# Side-chain swaps in a nanobody against a receiver domain

An exposed protein surface that mixes hydrocarbon with charge poses a double problem: a binder must cover the nonpolar side chains while compensating any charged groups it deprives of water. The site considered here, built largely from helix and strand, belongs to a response regulator receiver domain-containing protein from *Maritalea mobilis*, and the sequence used may be just one domain of it.

Target: MCMTNFISNSVLIVEDDPFVLMDACDAVASLGVECLVASDCESADSILQSRPCSCALLDFDLKQENSVPIAQQLATQGTPFCFVSGRSKQEILAATGFEAPVFTKPVNYAEIAETLLSST

Starting nanobody (VHH): EVQLVESGGGLVQPGGSLRLSCTASGMIFRILFFGWYRQAPGNQRELAATIVLDGGEIYADSVKGRFTISRDKNTVYLQMNSLKPEDTAVYYCHLRDYDESYRMKKYWGQGTQVTVSS

Predicted structure:
Amino acid sequence: MCMTNFISNSVLIVEDDPFVLMDACDAVASLGVECLVASDCESADSILQSRPCSCALLDFDLKQENSVPIAQQLATQGTPFCFVSGRSKQEILAATGFEAPVFTKPVNYAEIAETLLSST
Amino acid sequence: EVQLVESGGGLVQPGGSLRLSCTASGMIFRILFFGWYRQAPGNQRELAATIVLDGGEIYADSVKGRFTISRDKNTVYLQMNSLKPEDTAVYYCHLRDYDESYRMKKYWGQGTQVTVSS
């Protein structure tokens, strides 16, 4: 009999500020789920190519780029995600043409992750 | 498994200097944070100084110009000059490292006492 392995709930956090990233990951890990971290789109893409994640929290503004390419990839994969940003949903839509859920900073990362994990 | 070994604390008079060191044993892949927090009696633990990601140095406002952080491979040093009684605290080495699977690992040292009094 093949034992069903646990479904590893994992949350991807993409954020270029190391302190925000550490705080977000600590908050998410407190839910008892695996926290995957990336500080740029290249690292986030590498993670998504190597393993699935249950949901993602994306800072919209990264160091020299935005996270829309990662959001597009997640949308294509059907993975729940949101932007976490100082910008409003309307500002992001106007600048990029990409419509997605947005939580305006400051945020409670554990609550957002819990909400996204519940929708799966 | 990484362990952090701290040294360099002690008792010093105001205006004096101390140098803390913290050596990480084991494999380190990608450093997010390698540096020091401190906790004075009755207070919450707070950042003192750290090396982050691309080698950036970050200091709490209260120590800027007096403390200098540096790293040599698996060891981080905190040079503390012009020490004030307000710097009295337990100093904890802290390391945040990404492993090969992009999972954040976190490690704390045991803490070393720094006491600044006349």

Numbering is sequential along each chain, not by an antibody scheme. All structures and binding changes are computed, reflecting how a model judges each variant's interface, and none is measured.

The starting nanobody meets the target's Pro18, Phe19 and Met22 with CDR1, CDR2 and a framework leucine, while CDR3 reaches from the target's helical Asp26 to the strand bearing Val37. Each mutant is made from, and compared with, the best design so far, called the incumbent.

## Lys106→His

Against the starting design, the Lys106→His mutant loses heavily on predicted affinity. Lys106, in CDR3, forms a salt bridge with target Asp26; with histidine, the model cannot place the nanobody reliably. Shorter and mostly uncharged at neutral pH, histidine is probably a poor partner for this carboxylate.

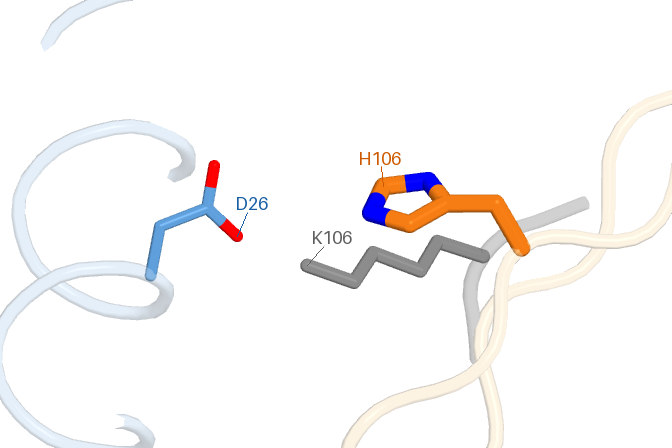
Lys106→His near Asp26, with the old side chain gray, the new one orange and the target residue blue. The close-ups each come from a single predicted structure, whose polar contacts are dashed; only those that persist from model to model count as bonds in the text.

## Leu32→Ile/Met104→His

Introduced into the binder, Leu32→Ile/Met104→His improves predicted affinity, and this mutant becomes the incumbent. In CDR1, Ile32 keeps the leucine's contacts with target Pro18 and Met22 and adds Leu21. In CDR3, His104 retains target Cys25 and Val37 but trades Met22 for packing and a backbone hydrogen bond with Cys35. Either swap could account for the gain.

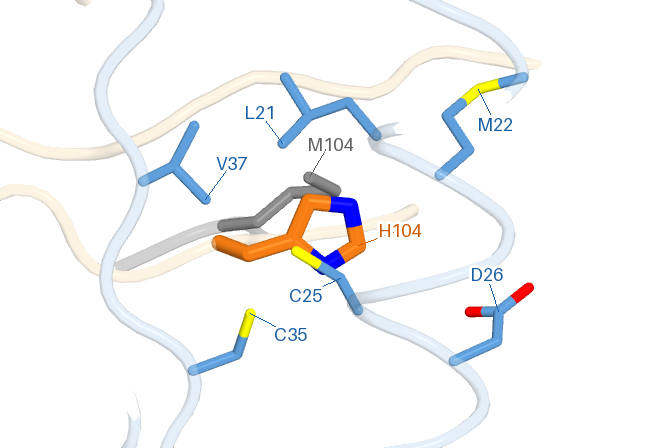
Met104→His among target Leu21, Met22, Cys25, Asp26, Cys35 and Val37.

## Tyr98→Ile/His104→Leu

With Tyr98→Ile/His104→Leu, the binder is expected to bind better, and both swaps are carried forward. Ile98, in CDR3, rests on target Val37 as the tyrosine did. Leu104 gives up Cys35 and covers target Met22, Cys25 and Val37. Elsewhere, binder Arg30 gains a hydrogen bond to Ser39 and a salt bridge with Asp40, while Ile32 leaves Leu21. Aliphatic side chains plausibly suit this nonpolar patch, though their separate contributions are unresolved.

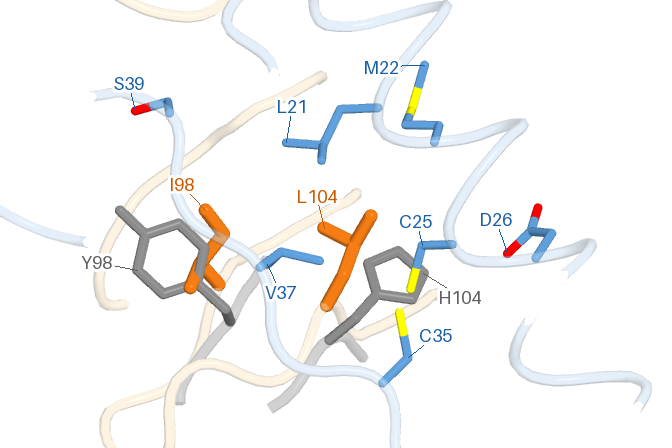
His104→Leu and Tyr98→Ile with target Met22, Cys25, Cys35, Val37 and Ser39.

## Ile32→Leu

Against the incumbent, the Ile32→Leu mutant wins on computed affinity and takes its place. The restored leucine touches target Leu21 as well as Pro18 and Met22, although binder Arg30 loses Ser39 and Asp40. Branching farther from the backbone may let leucine fit this helical surface better in the present context.

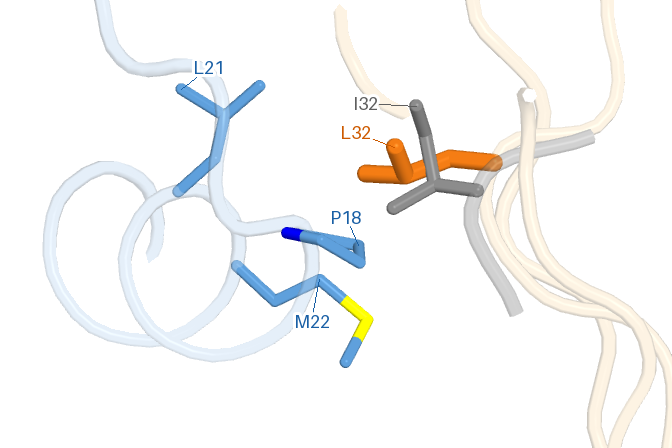
Ile32→Leu beside target Pro18, Leu21 and Met22.

## Lys106→His in the new background

Introduced into this incumbent, Lys106→His severely compromises predicted affinity. The salt bridge with target Asp26 disappears and histidine finds no lasting partner. A new contact between binder Phe33 and target Pro18 evidently does not compensate.

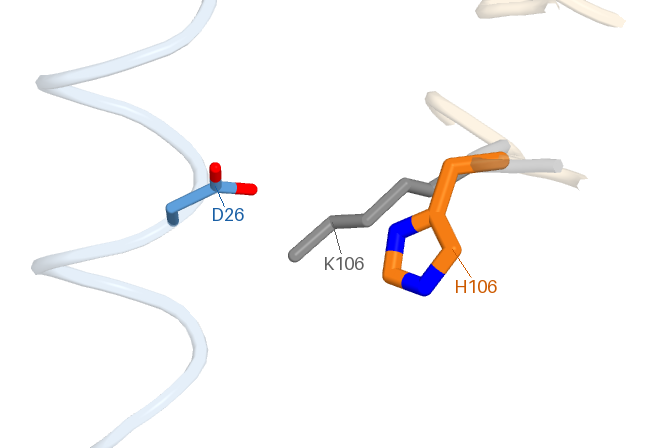
Lys106→His next to target Asp26.

## Arg30→Pro/Ile98→Ala

As for Arg30→Pro/Ile98→Ala, the binder is predicted to bind far worse. In the incumbent, Arg30 of CDR1 hydrogen-bonds to target Ser43 and Ile98 lies against Val37; the mutant has no dependable docking geometry. Proline removes a donor and constrains the loop, while alanine removes nonpolar bulk, and either could be responsible.

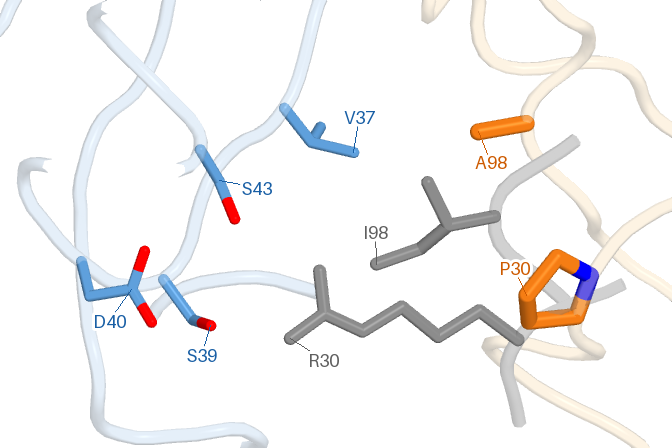
Arg30→Pro/Ile98→Ala with target Val37, Ser39, Asp40 and Ser43.

## Phe33→Leu

The Phe33→Leu mutant roughly ties with the incumbent on modelled affinity and is not retained. Leucine covers target Phe19 and Met22 just as the ring does, although neighbouring Leu32 slips off Met22. This CDR1 position seems to need hydrophobic bulk more than aromaticity.

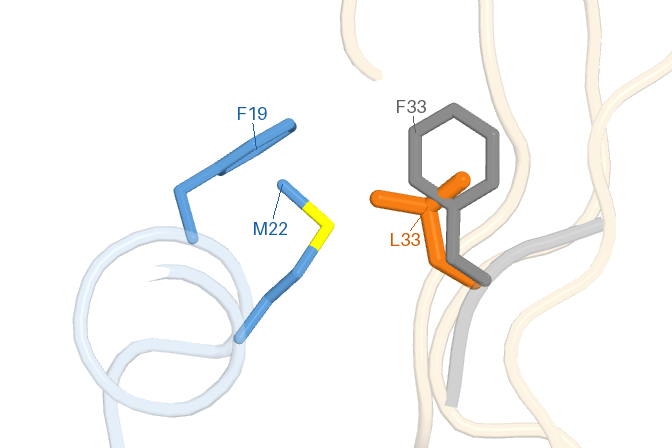
Phe33→Leu against target Phe19 and Met22.

## Arg96→Ala/Lys106→His

Introduced together, Arg96→Ala/Lys106→His sharply lowers expected affinity. Arg96, in CDR3, lies across target Met22 and shares Asp26 with Lys106; alanine holds neither. The nanobody shifts, and His106 now touches Met22 and hydrogen-bonds to Asp26, but binder Leu32 loses Leu21 and Met22, and Leu104 loses Val37. A neutral hydrogen bond appears to be a poor substitute for charge pairing.

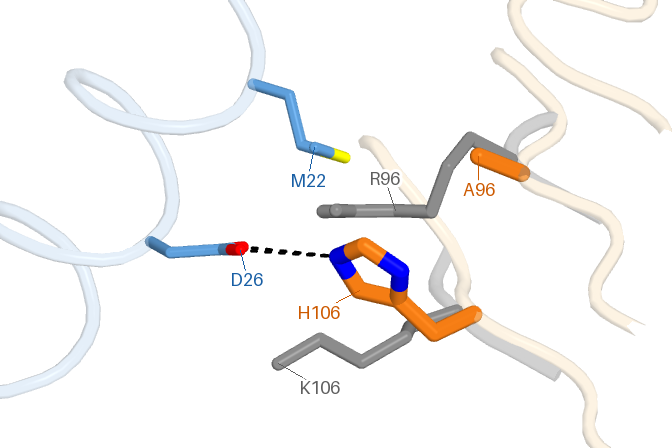
Arg96→Ala/Lys106→His near target Met22 and Asp26.

## Ile58→Leu/Lys106→His

With Ile58→Leu/Lys106→His, the binder is computed to bind much worse. Leu58, in CDR2, preserves the contact with target Phe19, but His106 lets go of Asp26. Binder Leu32 leaves Met22, framework Leu47 leaves Phe19, and Phe33 gains Pro18. Since the histidine alone incurs a large penalty, little can be concluded about Leu58.

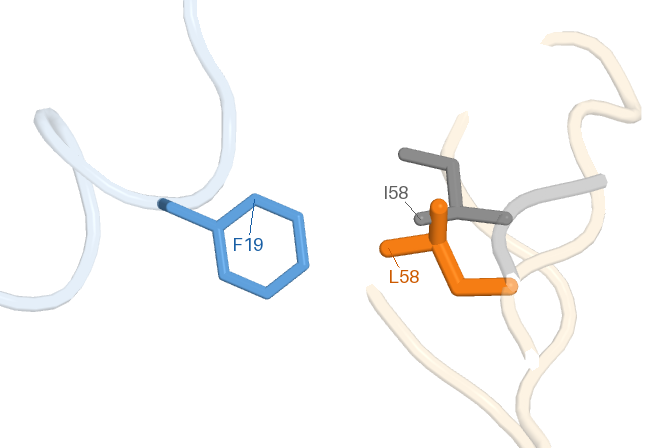
Ile58→Leu beside target Phe19.

## Arg30→His

Against the incumbent, the Arg30→His mutant loses on predicted affinity. The hydrogen bond to target Ser43 is gone, with nothing steady in its place. Arginine's long, flexible side chain probably reaches this polar margin where histidine cannot.

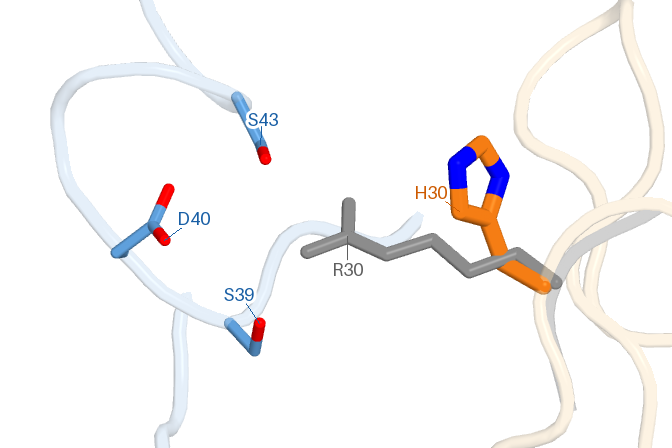
Arg30→His near target Ser39, Asp40 and Ser43.

## Phe29→Tyr/Val52→Ala

Introduced into the binder, Phe29→Tyr/Val52→Ala weakens modelled affinity. Neither ring at CDR1 position 29 engages the target consistently, and Ala52, in CDR2, still touches target Pro18. Binder Phe33 gains Pro18, but Leu32 loses Leu21, Leu47 loses Phe19, and Asp54 loses its salt bridge with target Lys63. The smaller alanine may let the loop settle differently, although the tyrosine cannot be excluded.

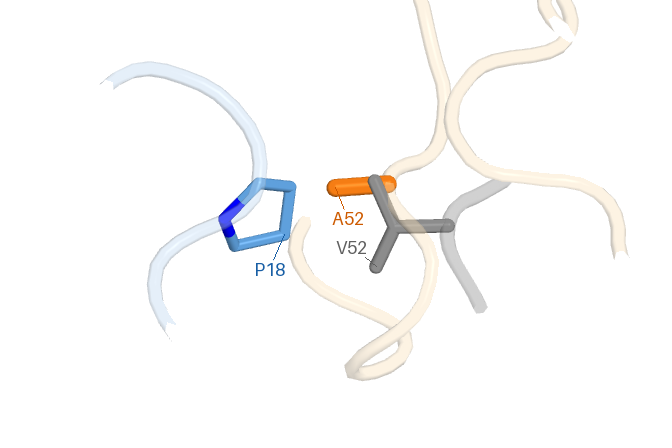
Val52→Ala beside target Pro18.

## Ser101→Asp/Lys105→Glu

As for Ser101→Asp/Lys105→Glu, the binder is expected to bind about as well as before, and the incumbent stands. Ser101 only grazes target Leu36 and Arg51, aspartate grazes just Leu36, and neither residue at 105 has a stable partner. These CDR3 positions presumably tolerate added negative charge because they are peripheral.

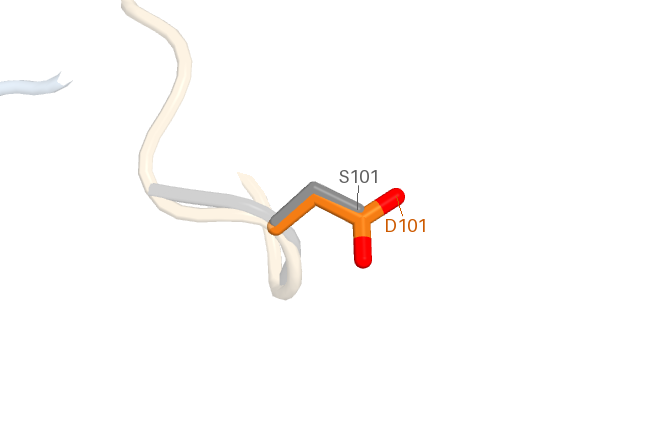
Ser101→Asp, with no target residue close enough to be drawn.

## Leu32→Ile/Asp54→Tyr

The Leu32→Ile/Asp54→Tyr mutant falls far behind the incumbent on computed affinity. No trustworthy binding mode emerges. Isoleucine has already ranked below leucine on target Pro18, Leu21 and Met22, and tyrosine removes the CDR2 charge that pairs with target Lys63, so both swaps may contribute.

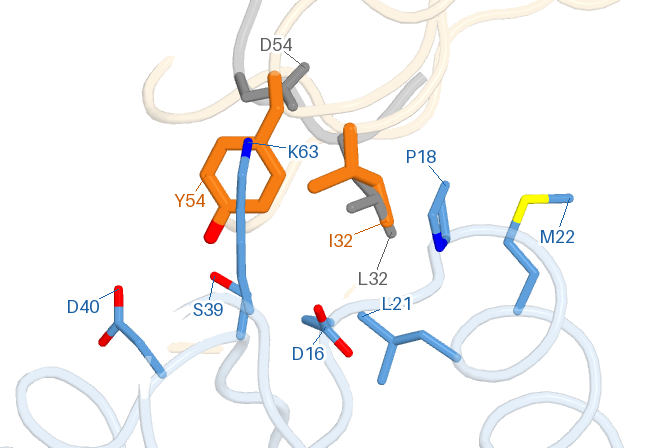
Leu32→Ile/Asp54→Tyr with target Pro18, Leu21, Met22, Asp40 and Lys63.

## Val52→Ala/Lys106→His

Introduced into the binder, Val52→Ala/Lys106→His greatly reduces predicted affinity. The incumbent uses these positions to hold target Pro18 and Asp26, whereas the mutant's placement is uncertain. The histidine would suffice to explain the decline, which obscures any effect of the alanine.

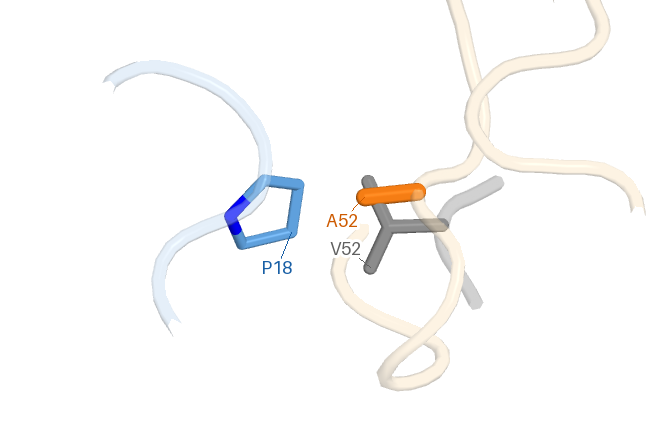
Val52→Ala facing target Pro18.

## Tyr102→Glu/Leu104→Ile

With Tyr102→Glu/Leu104→Ile, modelled binding is much poorer. Tyr102, in CDR3, makes a backbone hydrogen bond with target Val37 and leans on Ile47, while Leu104 spans Met22, Cys25 and Val37. The mutant cannot be docked with confidence. A carboxylate beside target Ile47 could be unfavorable, as could isoleucine's branching close to the backbone.

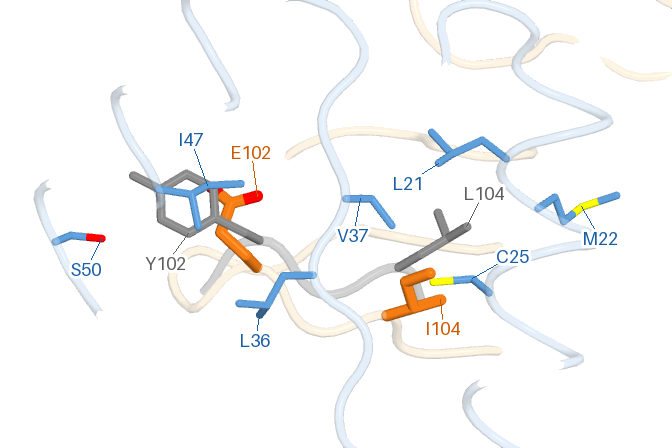
Tyr102→Glu/Leu104→Ile with target Met22, Cys25, Val37, Ile47 and Ser50.

## Phe33→Met/Val52→Ala

Against the incumbent, the Phe33→Met/Val52→Ala mutant loses on expected affinity. Met33 keeps target Phe19 but exchanges Met22 for Pro18, which Ala52 also still touches. Binder Asp54 and Lys106 lose their salt bridges with Lys63 and Asp26. The Lys63 pairing also breaks in Phe29→Tyr/Val52→Ala, hinting that valine helps position CDR2.

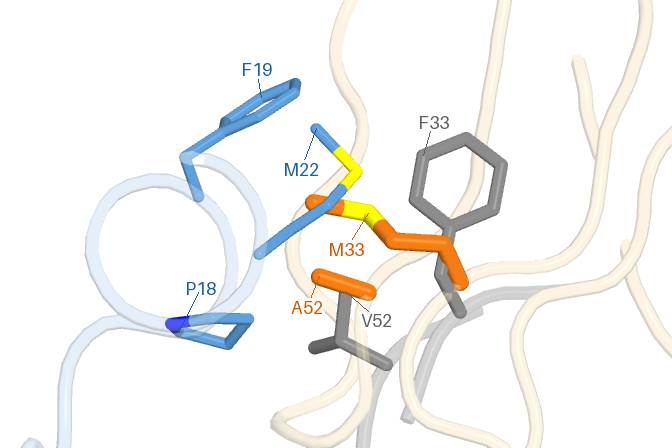
Phe33→Met/Val52→Ala with target Pro18, Phe19 and Met22.

## Arg96→Ala

Introduced alone, Arg96→Ala compromises predicted affinity. Alanine forfeits the packing on target Met22 and the salt bridge with Asp26. Binder Leu32 also leaves Met22 and Leu104 leaves Val37, while Phe33 gains Pro18. Arginine seems to serve through both its hydrocarbon stem and its charge, though removing it costs less than Lys106→His does.

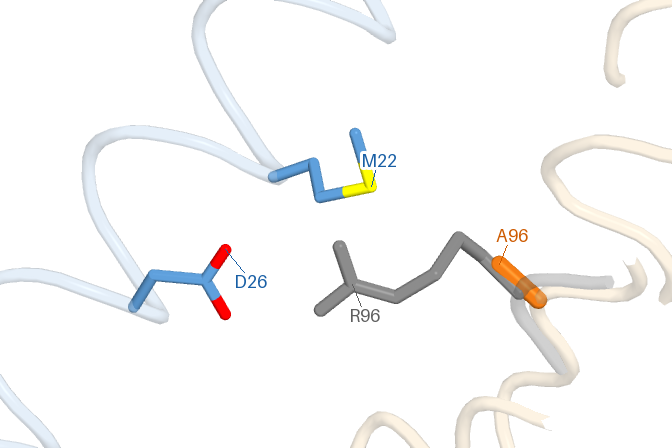
Arg96→Ala near target Met22 and Asp26.

## Asp54→Tyr/Leu104→Val

As for Asp54→Tyr/Leu104→Val, the binder is computed to bind far worse. Tyr54 hydrogen-bonds to target Ser39 and rests against Lys63, but the salt bridge is lost. The shorter Val104 keeps target Cys25 and Val37 without reaching Met22, and binder Leu47 leaves Phe19. Lost charge pairing and thinner packing are both plausible causes.

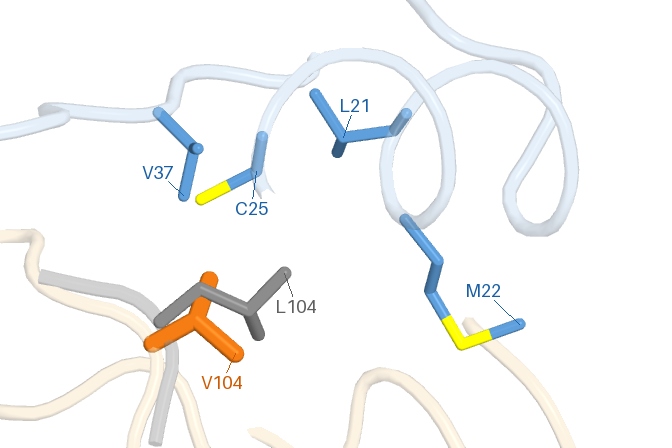
Leu104→Val among target Leu21, Met22, Cys25 and Val37.

## The final design and the demands of the site

The best design is the incumbent established by Ile32→Leu. Because that swap restores the original residue, it differs from the start only by Tyr98→Ile/Met104→Leu. Its interface is modelled with confidence, and its predicted binding is far better than the starting nanobody's.

Final design: EVQLVESGGGLVQPGGSLRLSCTASGMIFRILFFGWYRQAPGNQRELAATIVLDGGEIYADSVKGRFTISRDKNTVYLQMNSLKPEDTAVYYCHLRDIDESYRLKKYWGQGTQVTVSS

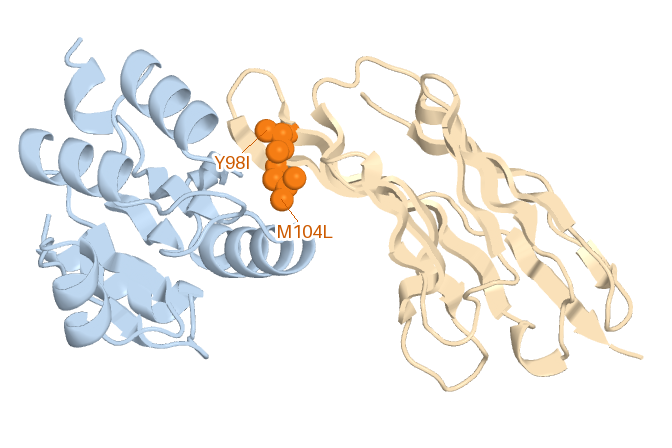
The whole final complex, with the target pale blue, the binder pale orange and the side chains that differ from the start as orange spheres.

The predictions favor a hydrophobic centre bordered by complementary charges. On the target's Pro18, Phe19, Leu21 and Met22, they prefer leucine to isoleucine at binder position 32 and accept phenylalanine or leucine at 33, supported by Val52, Ile58 and Leu47. Around target Cys25 and Val37, they favor Leu104 together with Ile98, with Tyr102 pairing along the strand and covering target Ile47.

Target Asp26 calls for long, positive side chains, Lys106 and Arg96, and target Ser43 for the reach of Arg30. Binder Asp54 complements target Lys63, and Arg103 lies against Glu34, while positions 101 and 105 appear permissive.

The clearest swap to avoid is histidine at 106, followed by alanine at 96 and histidine at 30. The predictions also disfavor mutants carrying Pro30, Met33, Ala52, Tyr54, Ala98, Glu102, or isoleucine or valine at 104, although each of these appears only alongside another swap.